# Variants of a minibinder against a Streptomyces secreted protein

The target was a secreted protein or lipoprotein from Streptomyces, possibly a single domain of it.

Target sequence: MLMAACVLIALPACSSNKSPSNDAKATVSPSASPSATKSLDPSEAAEAEAVKAYSGYWREMERAYAAADVDASKLKDYANGVALVKAQVDTERMKKKGSTLSGGVTITNATVTRLDDSKKLLKAELSSCLDVTKWISLDKEGKPVALPSTRVTKYVATATMERWTDGWRVLTAQPHADQPC

Starting binder sequence: MKFEEFSPDDKKFILELNKLMIKLYNDPTKSTTEIENKVYKKFYKLALDSSEPAADFMFDEMIKFFKELMKRE

The two are predicted to dock like this:
Amino acid sequence: MLMAACVLIALPACSSNKSPSNDAKATVSPSASPSATKSLDPSEAAEAEAVKAYSGYWREMERAYAAADVDASKLKDYANGVALVKAQVDTERMKKKGSTLSGGVTITNATVTRLDDSKKLLKAELSSCLDVTKWISLDKEGKPVALPSTRVTKYVATATMERWTDGWRVLTAQPHADQPC
Amino acid sequence: MKFEEFSPDDKKFILELNKLMIKLYNDPTKSTTEIENKVYKKFYKLALDSSEPAADFMFDEMIKFFKELMKRE
């Protein structure tokens, strides 16, 4: 019950912060090349890829919800299953209302909590601390929608992911606003 | 929200999704992928016609269903 209300409050709506992705400006410095011989084992590499894709999923969620349109983002490269359908429903409703989300989400402590290779595709369960404080709903006039000051905006979020040939995709993403972090 | 708190129209949407999921779960001729595709399409249609709380409720039910479905694999 509280989780459903927290989902409503979190409204995956999701208000928050743009993660500073500095990777794009990491000038390619091949001077650290030795890592090639001591690379992660396959499990560790797969988990690192999953965590990176989880961040990509949230960046594309931010783009989709800022435009109220999944097709204005690359979310389909990072999501499938119920996570993608939820975003499609959310953005369609937002488009009808003329509302969007501004800002972004901050992710910390994203960790693979389970890796399952017993099925056709590699699967992962992830846990993270999600901060949606700065992911702000805007109404059709572009004005911030006021939310209760008692709303929990930093909480545990879990996800399931599946590795496809072209990368990992989020299949489910669930906020746990009754678990602040 | 509990099921009993929804409007009559929202209750109908929720029940329609649940009936489909039960029917597909019990059909031995359907693959997991076929079941998922049919449920996704139904959820999308119903969620657009329902209130936001009812759509959230149906979403949670669908997640639970897919977790059960994946155990059969």

Every structure and outcome described here reflects how a predictive model saw the interface, and none was measured in a laboratory.

Candidate 1. With the starting binder as the baseline, the first mutation put arginine in place of Ala55, a helix 3 residue that only grazed the target's Arg93. Predicted binding was weaker. The candidate could not be placed on the target with confidence, but a long, positive side chain would plausibly both crowd and repel Arg93.

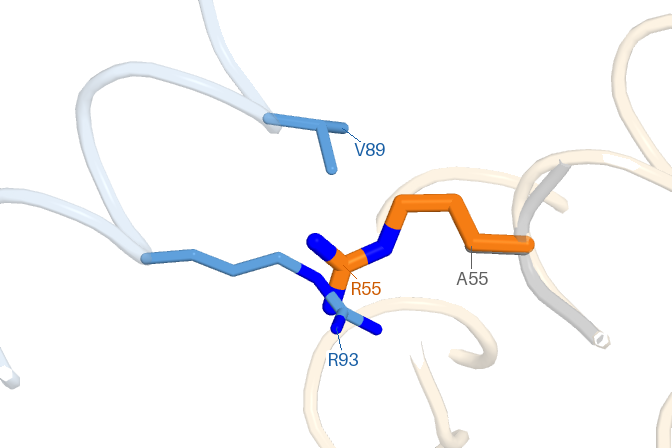
Arginine (orange) in place of Ala55 (gray), overlaid on the baseline pose, with the target's Val89 and Arg93 in blue. In every panel, a dashed line is a polar contact in that particular model; the text follows the consensus of the predictions, so the two can differ.

Candidate 2. Valine was tried in place of Asp56, which lay on binder helix 3 in marginal contact with the target's Lys86. The predicted effect was negative. No reliable arrangement of the complex emerged; the aspartate may have offered a useful attraction to the lysine even without a close contact.

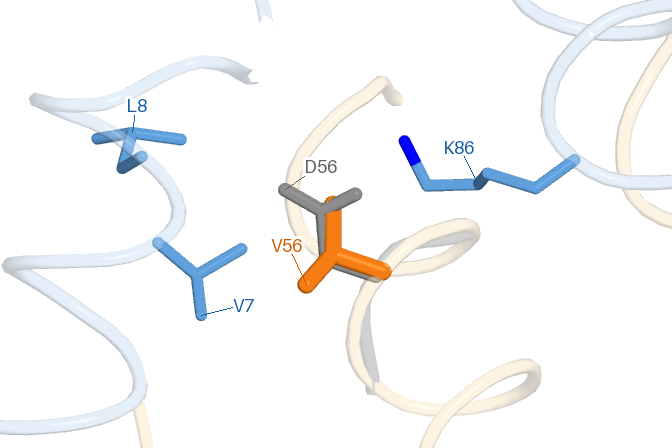
Valine in place of Asp56, overlaid on the baseline pose, with the target's Val7, Leu8 and Lys86.

Candidate 3. In the loop between binder helices 2 and 3, glycine stood in place of Ser50, whose backbone was hydrogen-bonded to the target's Arg93. Predicted binding was about the same, and the baseline was kept. The binder shifted, and its Lys67 gained a hydrogen bond to the target's Gln174. Glycine preserved the bond to Arg93, presumably because that bond needed no side chain.

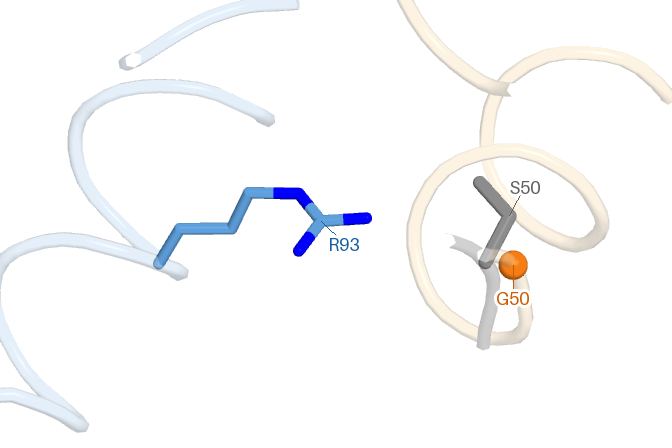
Glycine in place of Ser50, with the target's Arg93.

Candidate 4. This candidate had alanine in place of Ser50, again where the binder's backbone met the target's Arg93. The predicted effect was neutral, and serine stayed. Alanine kept the backbone bond, although the pose moved and the neighboring Ser51 lost its own bond to Arg93. In this baseline, the hydroxyl of Ser50 appeared to contribute little.

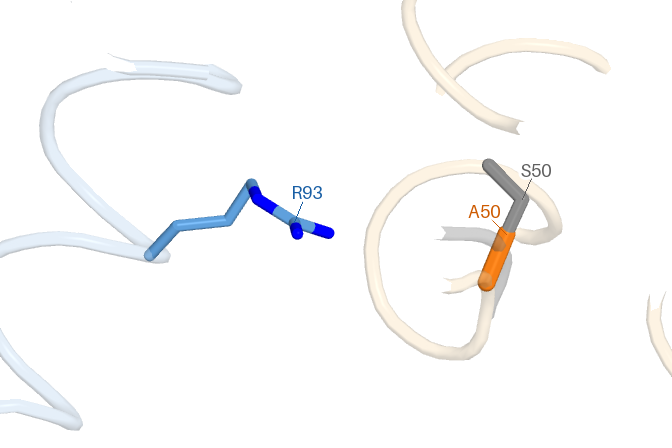
Alanine in place of Ser50, with the target's Arg93.

Candidate 5. Aspartate was introduced in place of Phe59, whose ring extended from helix 3 to rest against the target's Val82 and Lys86. The mutation was predicted to weaken binding greatly. The model found no dependable pose. Most likely, any attraction to Lys86 could not repay the loss of nonpolar packing and the cost of drawing a carboxylate out of water beside Val82.

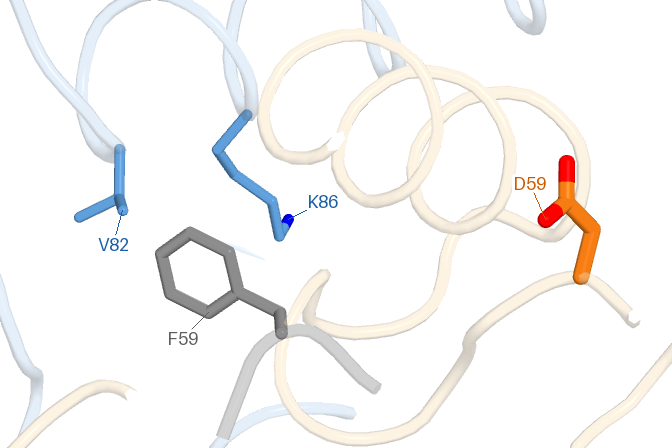
Aspartate in place of Phe59, overlaid on the baseline pose, with the target's Val82 and Lys86.

Candidate 6. One turn farther along helix 3, lysine went in place of Ile63, which lightly brushed the target's Val82 and Gln174. This was predicted to impair binding. The new contacts were uncertain, but a charged group may have been poorly accommodated at the edge of the nonpolar surface around Val82.

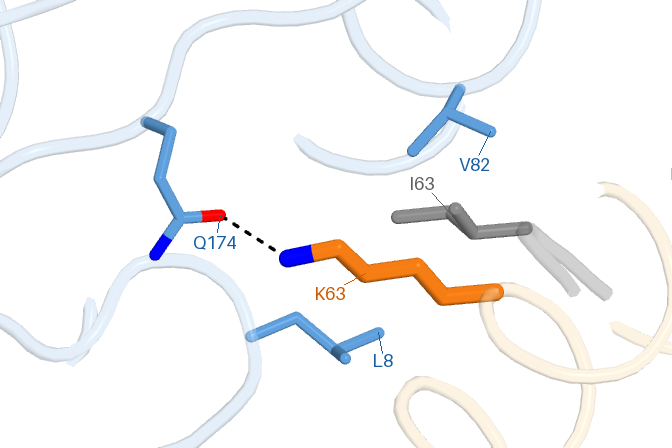
Lysine in place of Ile63, with the target's Leu8, Val82 and Gln174.

Candidate 7. At the binder's C-terminus, glycine was put in place of Glu73, which lay against the target's Lys119 and made a backbone hydrogen bond to it. Predicted binding was essentially unchanged, and the mutation was not carried forward. In the shifted pose, glycine scarcely reached Lys119, suggesting that the contacts of this probably mobile chain end had been worth little.

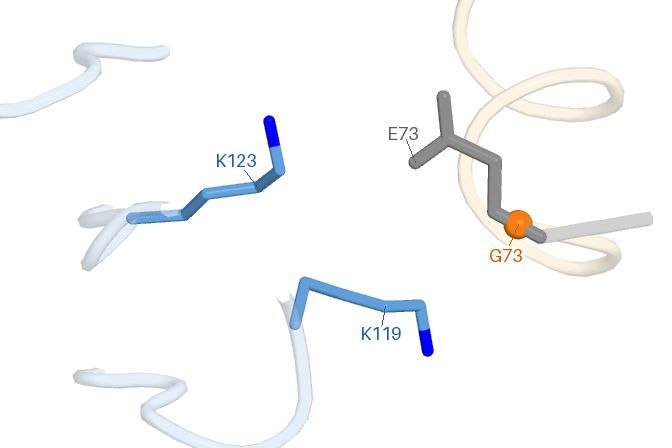
Glycine in place of Glu73, with the target's Lys119 and Lys123.

Candidate 8. Helix 2 received tryptophan in place of Tyr44, which was seated against the target's Gln88 and Val89. Predicted binding was weaker than for the baseline. No trustworthy pose was available to explain this. Both residues are aromatic, so the larger indole ring may simply have failed to fit the space that tyrosine occupied.

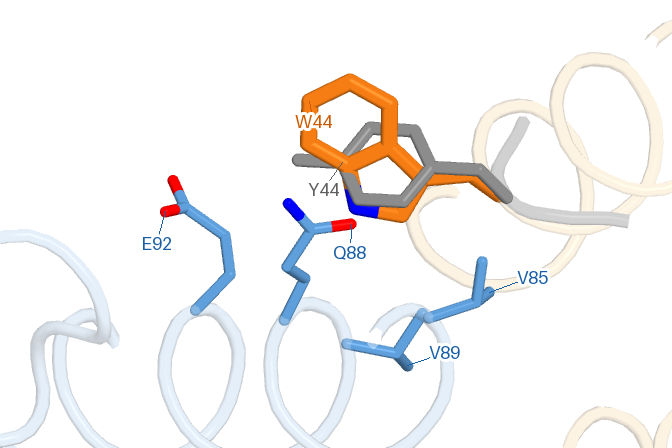
Tryptophan in place of Tyr44, with the target's Val85, Gln88, Val89 and Glu92.

Candidate 9. Also on helix 2, tyrosine was tried in place of Leu48, which leaned on the target's Glu92. The mutation had a negative predicted effect. The binder's position was left in doubt, and one possible reason was that a long, rigid ring could not settle against the target helix as leucine had.

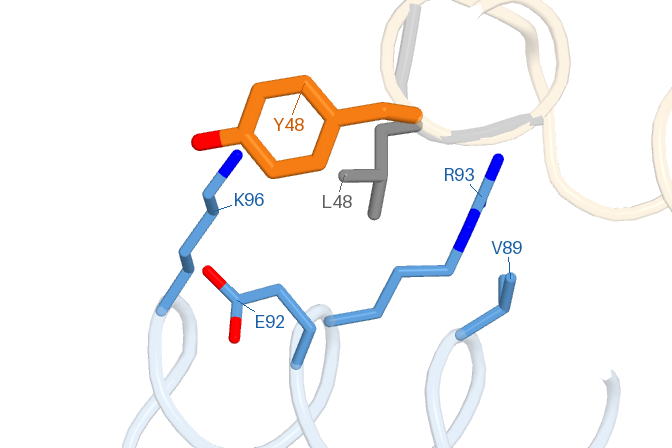
Tyrosine in place of Leu48, overlaid on the baseline pose, with the target's Val89, Glu92, Arg93 and Lys96.

Candidate 10. Here the binder carried lysine in place of Asp56, the residue just within reach of the target's Lys86. The mutation was predicted to weaken binding, and no well-defined complex resulted. Repulsion between the lysines was possible, but since uncharged valine had also fared worse, loss of the aspartate was the simpler explanation for both results.

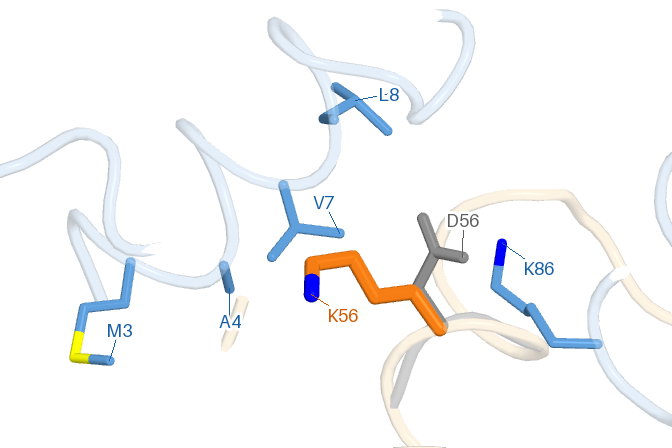
Lysine in place of Asp56, overlaid on the baseline pose, with the target's Met3, Ala4, Val7, Leu8 and Lys86.

Candidate 11. Asparagine went in place of Asp60, a helix 3 residue with no consistent partner on the target. Predicted binding stayed about level, so the baseline stood. The binder shifted, the asparagine just reached the target's Gln174, and the binder's Ser51 lost its backbone bond to the target's Arg93. The charge at position 60 seemed dispensable in this setting.

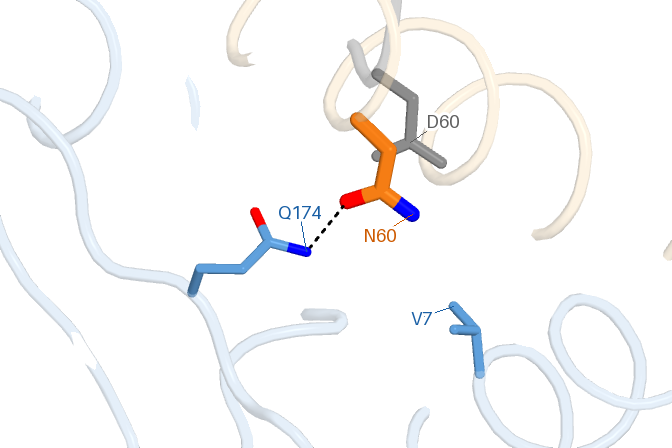
Asparagine in place of Asp60, with the target's Val7 and Gln174.

Candidate 12. Isoleucine was introduced in place of Phe59, the helix 3 residue resting against the target's Val82 and Lys86. Predicted binding was much stronger, and this candidate became the baseline. Isoleucine kept the same partners while the pose shifted: the binder's Ser50 gained a further hydrogen bond to the target's Arg93, and its Ile63 came to lie against the target's Thr172. Taken with the aspartate result, this suggested that the site needed a nonpolar side chain, and that a compact one let the binder seat better than a broad ring did.

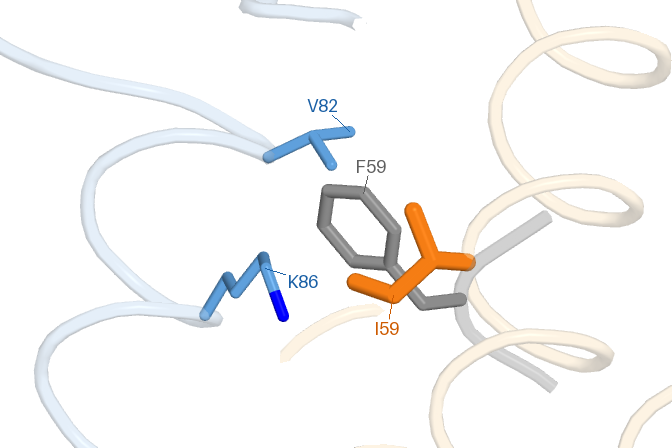
Isoleucine in place of Phe59, with the target's Val82 and Lys86.

Candidate 13. With Ile59 retained, leucine was put in place of Tyr40, which reached from helix 2 to cover the target's Gly81, Val82 and Val85. The mutation was predicted to improve binding and joined the baseline. Leucine covered the same residues in an adjusted pose. The binder's Met70 gained a backbone hydrogen bond to the target's Lys119, while its Ile63 lost its packing against Val82. An aliphatic side chain probably matched this glycine and valine surface better than the bulkier, more polar phenol.

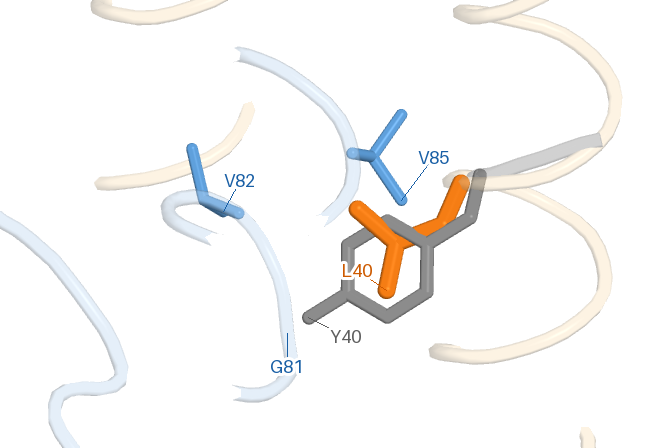
Leucine in place of Tyr40, with the target's Gly81, Val82 and Val85.

Candidate 14. Alanine was then tried in place of Leu40, which spanned the target's Gly81, Val82 and Val85. The predicted effect was strongly negative, and leucine was kept. Alanine reached only Val85, and the binder moved. Its Leu48 left the target's Val89, its Ser50 lost a hydrogen bond to the target's Arg93, and its Phe66 met Gly81. The binder's Glu52 now packed against Arg93 but transferred its salt bridge from that residue to the target's Lys97. A methyl group was apparently too small to cover the patch, making leucine the best fit of the three residues tried.

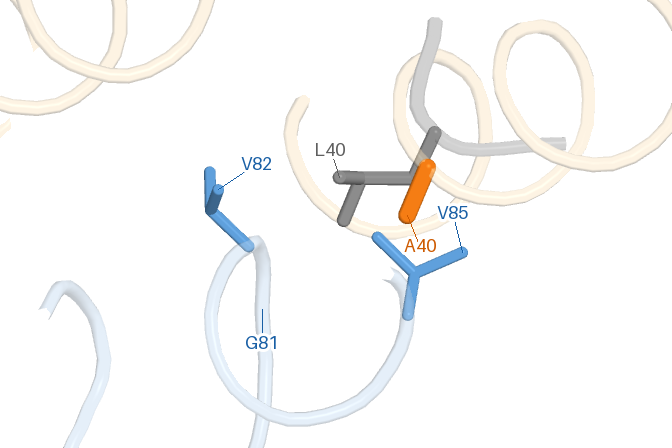
Alanine in place of Leu40, with the target's Gly81, Val82 and Val85.

Candidate 15. In the binder's loop, glutamate went in place of Ser51, which in this baseline made only glancing contact with the target's Arg93. Predicted binding was much weaker, and the baseline was unchanged. The glutamate found no stable partner on the target. As the pose shifted, the binder's Glu52 lost its salt bridge to Arg93, and its Tyr44 came away from the target's Val85. An added negative charge beside Glu52, or the loss of a serine that may have capped helix 3, could have disturbed the loop.

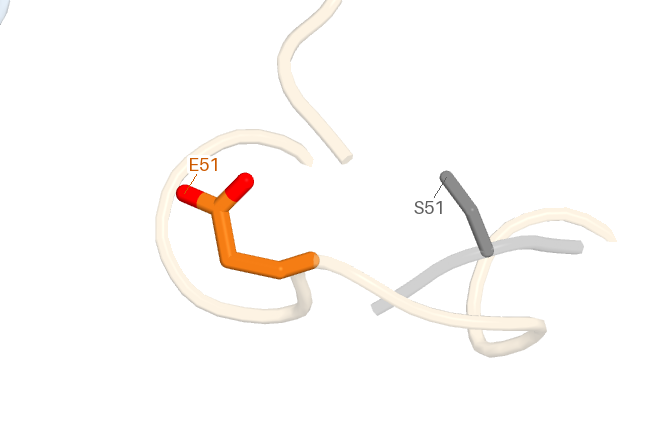
Glutamate in place of Ser51, with the baseline binder overlaid on the candidate's pose and no target residue near enough to be drawn.

The best design overall was candidate 13, which combined isoleucine in place of Phe59 with leucine in place of Tyr40. Its predicted binding was much stronger than that of the starting binder, and its interface was modelled with confidence.

Final binder sequence: MKFEEFSPDDKKFILELNKLMIKLYNDPTKSTTEIENKVLKKFYKLALDSSEPAADFMIDEMIKFFKELMKRE

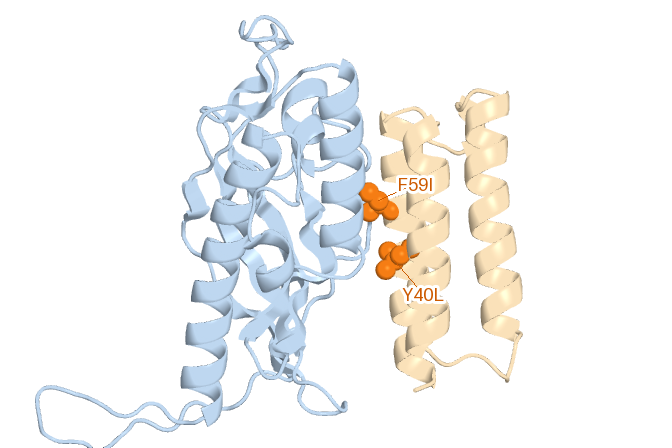
The whole final complex, with the target in pale blue, the binder in pale orange and the binder's Leu40 and Ile59 side chains as orange spheres.

For this target, the predictions favored well-sized nonpolar side chains along the surface formed by its Gly81, Val82, Val85 and Val89. Medium-sized aliphatic residues did best at binder positions 40 and 59, with leucine at the first and isoleucine at the second. The binder's Phe43, Tyr44, Ala47, Leu48 and Phe66 completed that covering, although positions 43, 47 and 66 were never varied. Beside them, its Ile63 lay against the target's Thr172 and Gln174.

The favored polar contacts centered on the target's Arg93, which was held by the binder's Ala47 backbone, hydrogen bonds from Ser50 and a salt bridge from Glu52. The predictions also favored keeping the binder's Ser51 and Asp56, despite their slight direct contact. Binder positions 50, 60 and 73 tolerated the mutations tried in the starting design, but that freedom may not extend to the final one, in which Ser50 bonded more extensively and Asp60 formed a hydrogen bond to the target's Gln174.

The predictions disfavored larger rings at binder positions 44 and 48, a side chain as small as alanine at 40, positive charge at 55 or 63, valine or lysine at 56, and negative charge at 51 or 59.